A tryptophan, flanked by a glutamate and a lysine, marks the binding site on the target, a CopY family transcriptional regulator from Clostridia. The binder is an antibody Fv. Every structure and outcome here is computed, with nothing measured in the laboratory.

Target: MENKAFEISEAELEVIKVLWKTDKPMTAQEVCDTVVNKEWKYTTASTLLSRLVEKGAVAYKKKGKSYLYYPIIKKEDYKQSQTKNLVSKLYDGSVKNLAVSLFKAGEMSADDIEEIKKMFNL

Starting design: VH: QVQLVESGGGVVQPGRSLRLSCAASGFTLREGNMHWVRQTTGKGLEWVAIILEGIDEKYYADSVKGRLTISRDNSKNTLYLQMNSLRVEDTALYYCARSVFDDEIGDYDEMIWGQGTMVTVSS VL: DIQMTQSPSTLSASVGDRVTITCRASQSVRKFVAWYQQKPGKAPNLLIYKASTLASGVPSRFSGSGSGTEFTLTISSLQPDDFATYYCQQDYNLYTFGQGTRVEIK

Modelled complex:
């Protein structure tokens, strides 16, 4: 309940990703035109933006006849929230179990591990 | 089961006001985009207005801007159309309708229509 | 508002005929055109959406095609139940109906 702003559907995520890429508020038309993998109708973008505003993930300001949308939640905070949920639900609350799983699945190479060690002087 | 029932139609003189209602059952009105669509024998179907789920963002056809106002009361699960400064050309059968964005399909569900309520504007 | 111009306004045909109804948009609506059938005293029924996708429960004799500004509805073999008025509608940017085509069975 407190994190309703992070309860974002896959379609809504495509919308807010567009907003995170830009420093300027966007209209629904601009969002619709920017989502490259979807041929959305205009009202699809408007509906998803409206849902995101109700959830507290996006805000808007009115300029003339247009609504200009901008993100409230930060991309990094969203990523951390989703990772915490994943760890809690599937890895018994253990970040180590997630890391081990990624390593076993081949999602982390030995080169990846060496890069991480260098980033933290380990 | 989704059901929409319009009411509030009647005969009114030009320049007067009328409020239409649409009672929704089988779904929460807040969870869908709601529309008004009207129909005459001369012009056929004409889309009038939409209110979006979420923040109640509203859009209108050019022919009705400034005179007709869509709204909803989520506590009563009821959609409204406030019709002001009525003109003879507003005479029509008024339908309410619902469209819902389905996250799994990535598109809207089929629109669901009411039975309509008749508005006659004549002097 | 995007204009939708539908033709013909009225069409007379016999059972078994192939019927084609056209609709032109004043600007590109991509593939976002729907076709509705309406019988007297009833609400419109969806036939086709996204220009060519058949709605659930609609007979396969109905088909749609087009993109951009030009769209068609085809009834491959007209049946007695197909006497009705047909509307195109763009739903790309808000909503606009064509003026309708009344199909009369001879």
């Amino acid at each position: 309940m407190e994190n309703k702003a992070f309860e974002i559907s896959e379609a809504e995520l495509e919308v807010i990703k567009v907003l995170w890429k830009t420093d300027k508020p966007m209209t629904a038309q601009e969002v619709c035109d920017t989502v490259v993998n979807k041929e959305w109708k205009y009202t699809t973008a408007s509906t998803l933006l409206s849902r995101l505003v109700e959830k507290g993930a996006v805000a808007y300001k009115k300029k003339g006849k247009s609504y200009l949308y901008y993100p409230i939640i930060k991309k990094e905070d969203y990523k951390q929230s989703q990772t915490k949920n994943l760890v809690s639900k599937l890895y018994d609350g253990s970040v180590k179990n997630l890391a081990v799983s990624l390593f076993k699945a081949g999602e982390m190479s030995a080169d990846d591990i060496e890069e991480i060690k260098k980033m933290f002087n380990l | 089961q989704v059901q929409l029932v319009e009411s509030g139609g009647g005969v009114v003189q030009p320049g007067r006001s009328l409020r239409l209602s649409c009672a929704a059952s089988g779904f929460t009105l807040r969870e869908g985009n709601m529309h008004w669509v009207r129909q005459t024998t001369g012009k056929g179907l004409e889309w009038v207005a939409i209110i979006l789920e979420g923040i109640d963002e509203k859009y209108y056809a050019d022919s009705v801007k400034g005179r007709l106002t869509i709204s909803r009361d989520n506590s009563k699960n009821t959609l409204y159309l406030q019709m002001n400064s009525l003109r003879v050309e507003d005479t029509a059968l008024y339908y309410c309708a619902r469209s819902v964005f389905d996250d799994e399909i990535g598109d809207y569900d089929e629109m669901i229509w009411g039975q309509g309520t008749m508005v006659t504007v004549s002097s | 508002d995007i204009q939708m111009t539908q033709s013909p306004s009225t069409l007379s045909a016999s059972v078994g005929d192939r019927v084609t109804i056209t609709c032109r948009a004043s600007q590109s609506v991509r593939k976002f055109v729907a076709w509705y059938q309406q019988k007297p005293g009833k609400a419109p029924n969806l036939l086709i959406y996204k220009a060519s996708t058949l709605a659930s429960g609609v007979p396969s004799r109905f088909s749609g095609s087009g993109s951009g500004t030009e769209f068609t509805l085809t009834i491959s073999s007209l049946q007695p139940d197909d006497f009705a008025t047909y509307y195109c509608q763009q739903d790309y940017n808000l909503y606009t109906f064509g003026q309708g085509t009344r199909v009369e069975i001879k």

Numbering runs sequentially along each chain. Binder residues are marked heavy-chain or light-chain, and unmarked residues belong to the target. Each candidate is compared with the working design, the best so far.

## Candidate 1

Do heavy-chain N33V, F101D and Y108F weaken the interaction?

Prediction: Yes, it weakens. Positions 33 and 108 on the heavy chain lose their hydrogen bonds to Thr47. In CDR-H3, aspartate cannot reproduce the phenylalanine's packing against Ala11, Thr44, Leu48 and Arg51, plausibly because charge suits this partly nonpolar patch poorly.

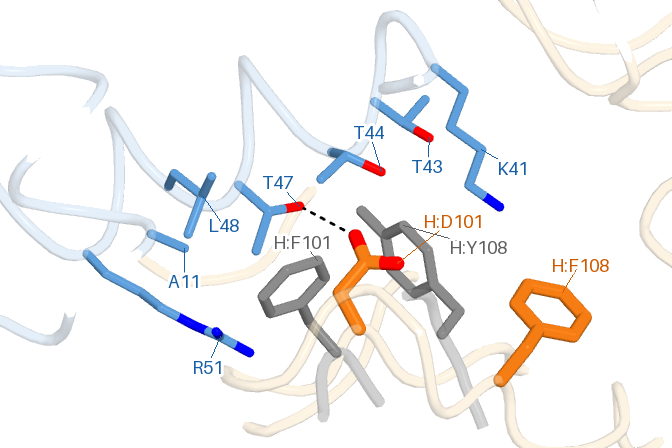
Heavy-chain F101D and Y108F near Thr44, Thr47 and Arg51, with old side chains gray, new ones orange and target residues blue. Here and below, any dashes link polar atoms that lie close in one sampled model; a bond that most other predictions lack is treated as absent in the text.

## Candidate 2

Tighter or looser binding after heavy-chain E53L?

Prediction: Neither, really. This CDR-H2 position gives up its salt bridge to Arg51 but still rests against Thr47 and Arg51, suggesting that its charge is dispensable.

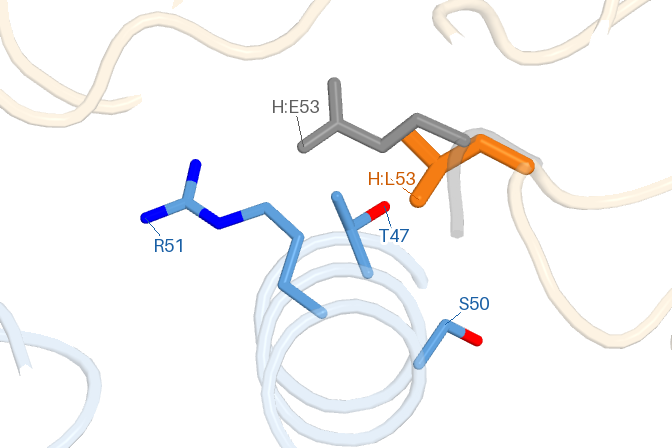
Heavy-chain E53L beside Thr47, Ser50 and Arg51.

## Candidate 3

Would heavy-chain L52Q and G106P with light-chain D91M bind less well?

Prediction: No, about as well. Glutamine adds hydrogen bonds to Ser46 and Thr47, and proline nestles against Ala11, Trp40 and Thr44. Methionine forfeits a salt bridge to Lys41, so gains and losses may cancel.

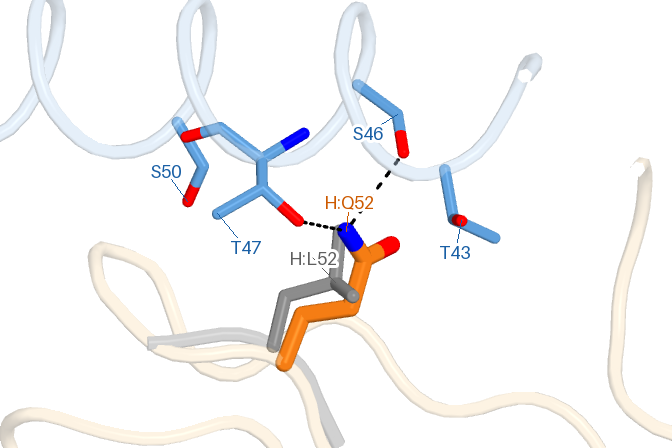
Heavy-chain L52Q beside Ser46 and Thr47.

## Candidate 4

How does the design bind with heavy-chain R30F and D103W plus light-chain R30W?

Prediction: Far more weakly. The heavy-chain mutations replace the salt-bridge partners of Glu54 and Arg51 with bulky aromatics. No reliable bound structure emerges, so the cause remains uncertain.

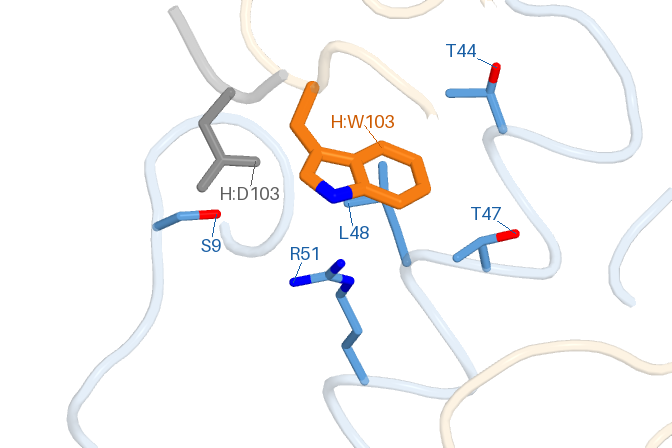
Heavy-chain D103W with Ser9, Leu48 and Arg51.

## Candidate 5

Do heavy-chain E53Q, G54N and I55L improve, impair or maintain binding?

Prediction: They likely impair it. Glutamine only grazes Thr47 and Arg51, while asparagine settles against Ser50. Leucine keeps the isoleucine's packing but loses its backbone hydrogen bond to Ser50. CDR-H2 may fit the helix less closely.

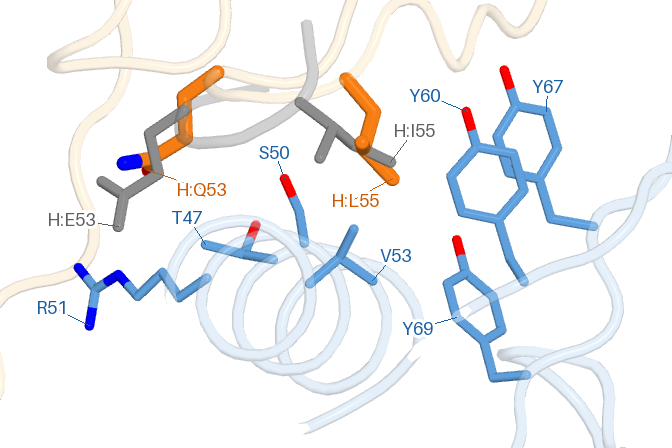
Heavy-chain I55L and E53Q around Ser50, Arg51 and Val53.

## Candidate 6

Does heavy-chain E53S weaken the interaction?

Prediction: No, it is essentially unaffected. Serine trades the Arg51 salt bridge for a hydrogen bond and preserves the backbone bond to Ser50. A small, neutral side chain apparently suffices.

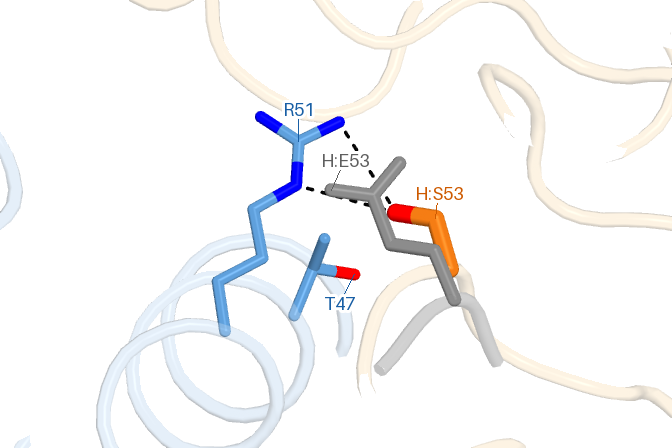
Heavy-chain E53S beside Thr47 and Arg51.

## Candidate 7

Tighter or looser binding after heavy-chain I105L?

Prediction: Tighter. Neither side chain at this CDR-H3 position makes lasting contact with the target. Light-chain Lys31 gains a salt bridge to Glu39, hinting at an indirect effect that the contacts leave unexplained. I105L enters the working design.

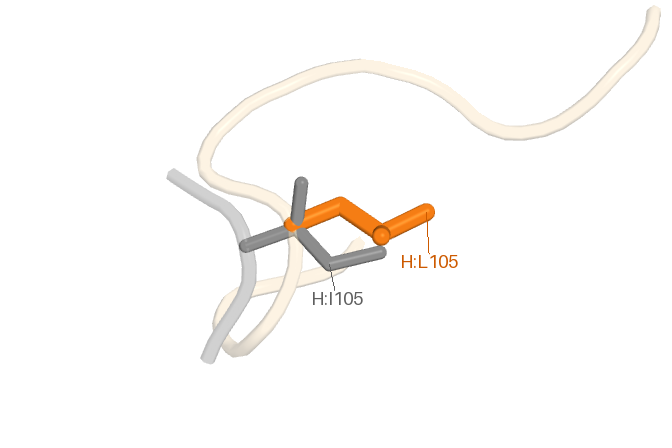
Heavy-chain I105L, with no target residue close enough to draw.

## Candidate 8

Would heavy-chain R30K, E53D and G54S bind less well than the working design?

Prediction: Yes, less well. The salt bridges to Glu54 and Arg51 survive, and serine adds a hydrogen bond to Glu54. However, the shorter aspartate loses the glutamate's packing and backbone bond to Ser50, and light-chain Lys31 lets go of Glu39. Either change could contribute.

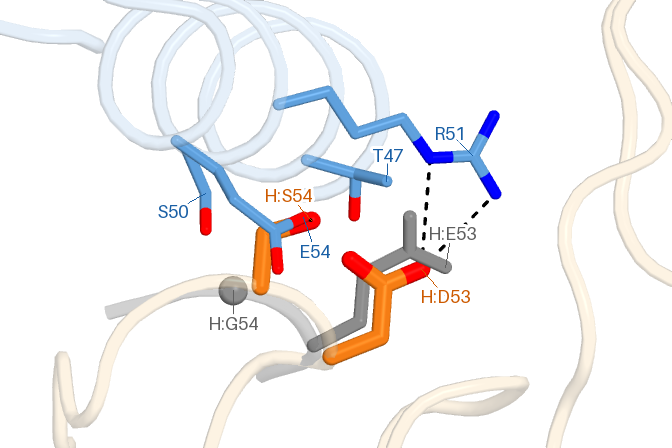
Heavy-chain E53D and G54S facing Ser50, Arg51 and Glu54.

## Candidate 9

How does heavy-chain E53S with light-chain D91Y and Y92F compare?

Prediction: It binds more weakly. E53S alone was neutral earlier, which points toward the CDR-L3 pair. Phenylalanine retains the backbone bond to Tyr42, but the new tyrosine merely leans on Lys41 where aspartate paired with its charge. Heavy-chain Tyr108 also loses its hold on Thr43.

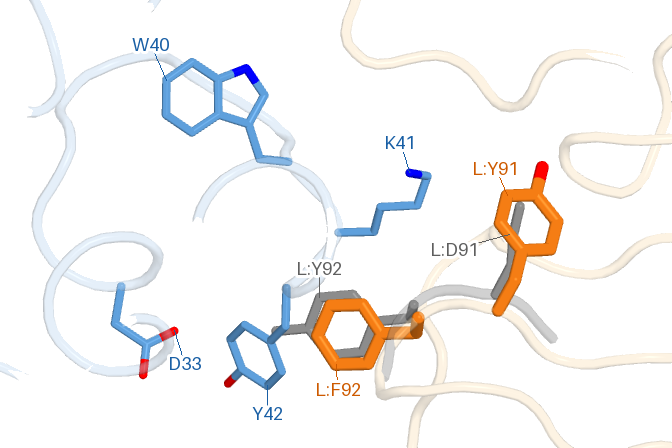
Light-chain Y92F and D91Y beside Lys41 and Tyr42.

## Candidate 10

Do heavy-chain R30Y and I55M with light-chain F32Y improve, impair or maintain binding?

Prediction: They likely impair it greatly. The Glu54 salt bridge disappears from CDR-H1. Methionine reaches Tyr69 but loses the backbone bond to Ser50, and the light-chain tyrosine bonds to the Glu39 backbone. Both candidates with an aromatic at heavy-chain 30 fare much worse, though neither isolates it.

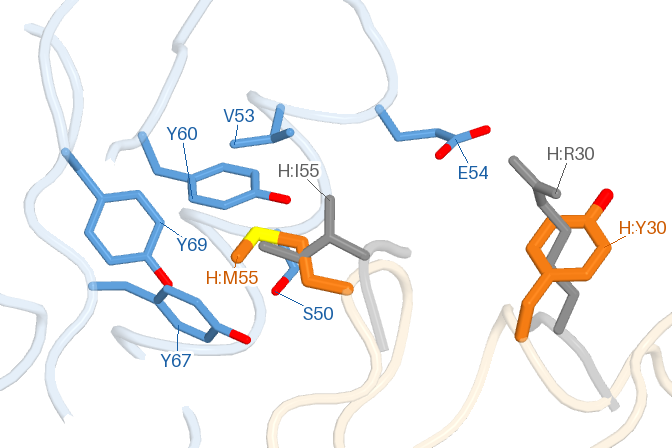
Heavy-chain I55M and R30Y near Ser50, Glu54 and Tyr69.

## Candidate 11

Does heavy-chain Y108F weaken the interaction?

Prediction: No, it is essentially unaffected. Removing the hydroxyl costs hydrogen bonds to Thr43 and Thr47, yet the ring stays against Lys41, Thr43 and Thr44. Packing seems the more important role, and Y108F alone is unlikely to explain candidate 1.

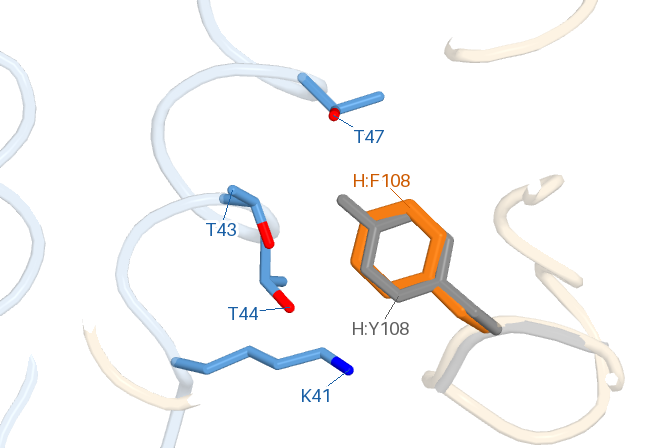
Heavy-chain Y108F among Lys41, Thr43, Thr44 and Thr47.

## Candidate 12

Tighter or looser binding after heavy-chain N33R, E53D and Y108H?

Prediction: Looser. Arginine bonds to Thr43 where asparagine bonded to Thr47, and aspartate keeps the Arg51 salt bridge but sheds packing. The smaller, more polar histidine makes no lasting contact, possibly costing the packing that phenylalanine preserved.

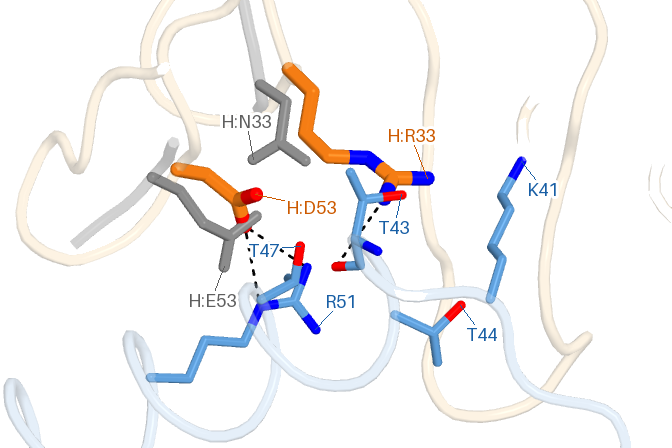
Heavy-chain E53D and N33R near Thr43, Thr47 and Arg51.

## Candidate 13

Would heavy-chain D107Q with light-chain D91M and N93K bind less well?

Prediction: Yes, less well. Both aspartates that paired with Lys41 are gone, and the new lysine only brushes Tyr42. Since candidate 3 tolerated D91M alongside other mutations, Lys41 may need at least one acidic partner.

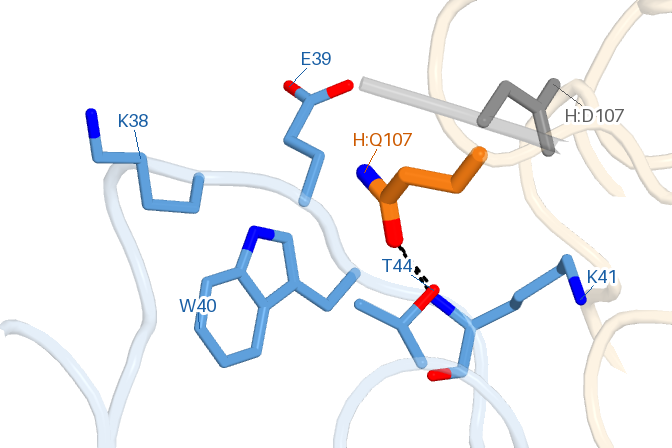
Heavy-chain D107Q near Trp40, Lys41 and Thr44.

## Candidate 14

How does the design bind with heavy-chain E57I, F101L and E104D?

Prediction: More tightly. Isoleucine gives up a hydrogen bond to Tyr69 and lies against Ser50 and Tyr67. Leucine adds Thr47 and Leu48 to the phenylalanine's contacts with Thr44 and Arg51. Better nonpolar fit may outweigh the new aspartate's proximity to the like-charged Glu10. All three carry forward.

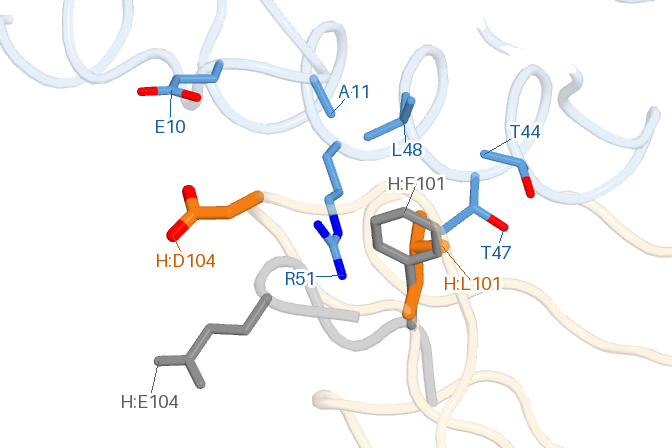
Heavy-chain F101L and E104D with Glu10, Thr47, Leu48 and Arg51.

## Candidate 15

Do heavy-chain E53H and I55A with light-chain R30N improve, impair or maintain binding?

Prediction: They likely improve it. Histidine rests on Arg51 without a salt bridge, and asparagine abandons one to Asp33. Alanine touches fewer residues but adds a bond between its backbone and that of Ser50. Heavy-chain Ile57 now reaches Tyr60 and heavy-chain Lys58 bonds to Tyr67, suggesting that less bulk lets CDR-H2 settle closer. All three join the working design.

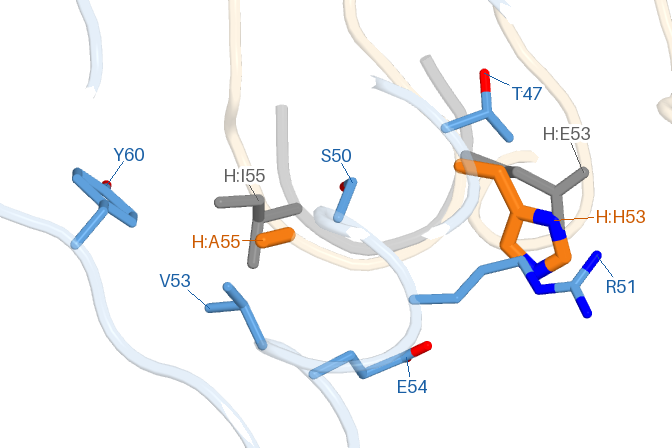
Heavy-chain I55A and E53H along Ser50, Arg51 and Val53.

## Candidate 16

Do heavy-chain A55Q and I57T with light-chain K31F weaken the interaction?

Prediction: Yes, greatly. Glutamine keeps the Ser50 hydrogen bonds, but the smaller, polar threonine loses the isoleucine's packing against Tyr60, Tyr67 and Tyr69. Phenylalanine cannot sustain the Glu39 salt bridge. Both losses may matter.

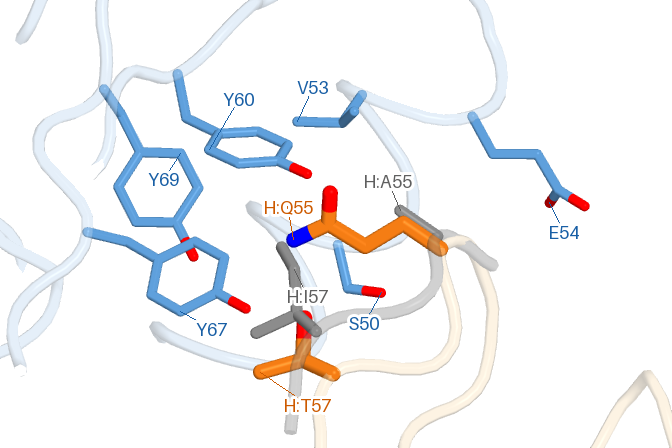
Heavy-chain A55Q and I57T near Ser50, Tyr60, Tyr67 and Tyr69.

## What the target asks of a binder

The best design is candidate 15, carrying heavy-chain E53H, I55A, E57I, F101L, E104D and I105L with light-chain R30N. It is predicted to bind far better than the start, with a confidently modelled interface.

Final design: VH: QVQLVESGGGVVQPGRSLRLSCAASGFTLREGNMHWVRQTTGKGLEWVAIILHGADIKYYADSVKGRLTISRDNSKNTLYLQMNSLRVEDTALYYCARSVLDDDLGDYDEMIWGQGTMVTVSS VL: DIQMTQSPSTLSASVGDRVTITCRASQSVNKFVAWYQQKPGKAPNLLIYKASTLASGVPSRFSGSGSGTEFTLTISSLQPDDFATYYCQQDYNLYTFGQGTRVEIK

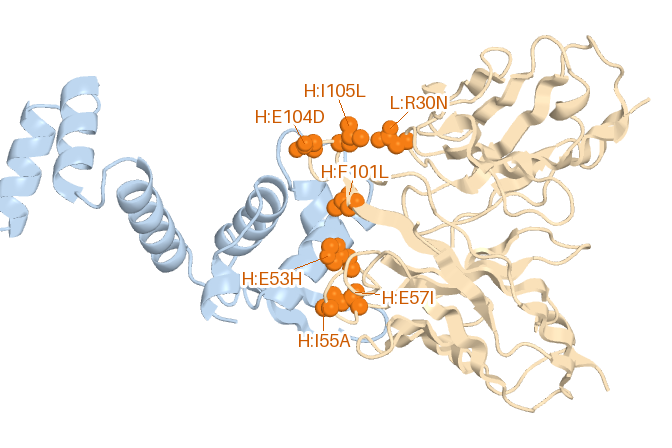
The whole final complex, with the target pale blue, the binder pale orange and side chains that differ from the start as orange spheres.

The predictions favor aliphatic side chains at heavy-chain 57, against the tyrosines of the target's strands, and heavy-chain 101, against Thr44, Thr47 and Leu48. They favor a small residue at heavy-chain 55 with its backbone bonded to Ser50, and tyrosine or phenylalanine at heavy-chain 108. Heavy-chain 53 tolerates several neutral residues.

Complementary charges complete the modelled interface: heavy-chain Arg30 with Glu54, heavy-chain Asp103 with Arg51, light-chain Lys31 with Glu39, and heavy-chain Asp107 and light-chain Asp91 with Lys41.

The predictions discourage replacing these charges with aromatics, leaving Lys41 without an acid, and making heavy-chain 57 or 101 polar. Most of this evidence comes from combined mutations, so the individual preferences remain inferences.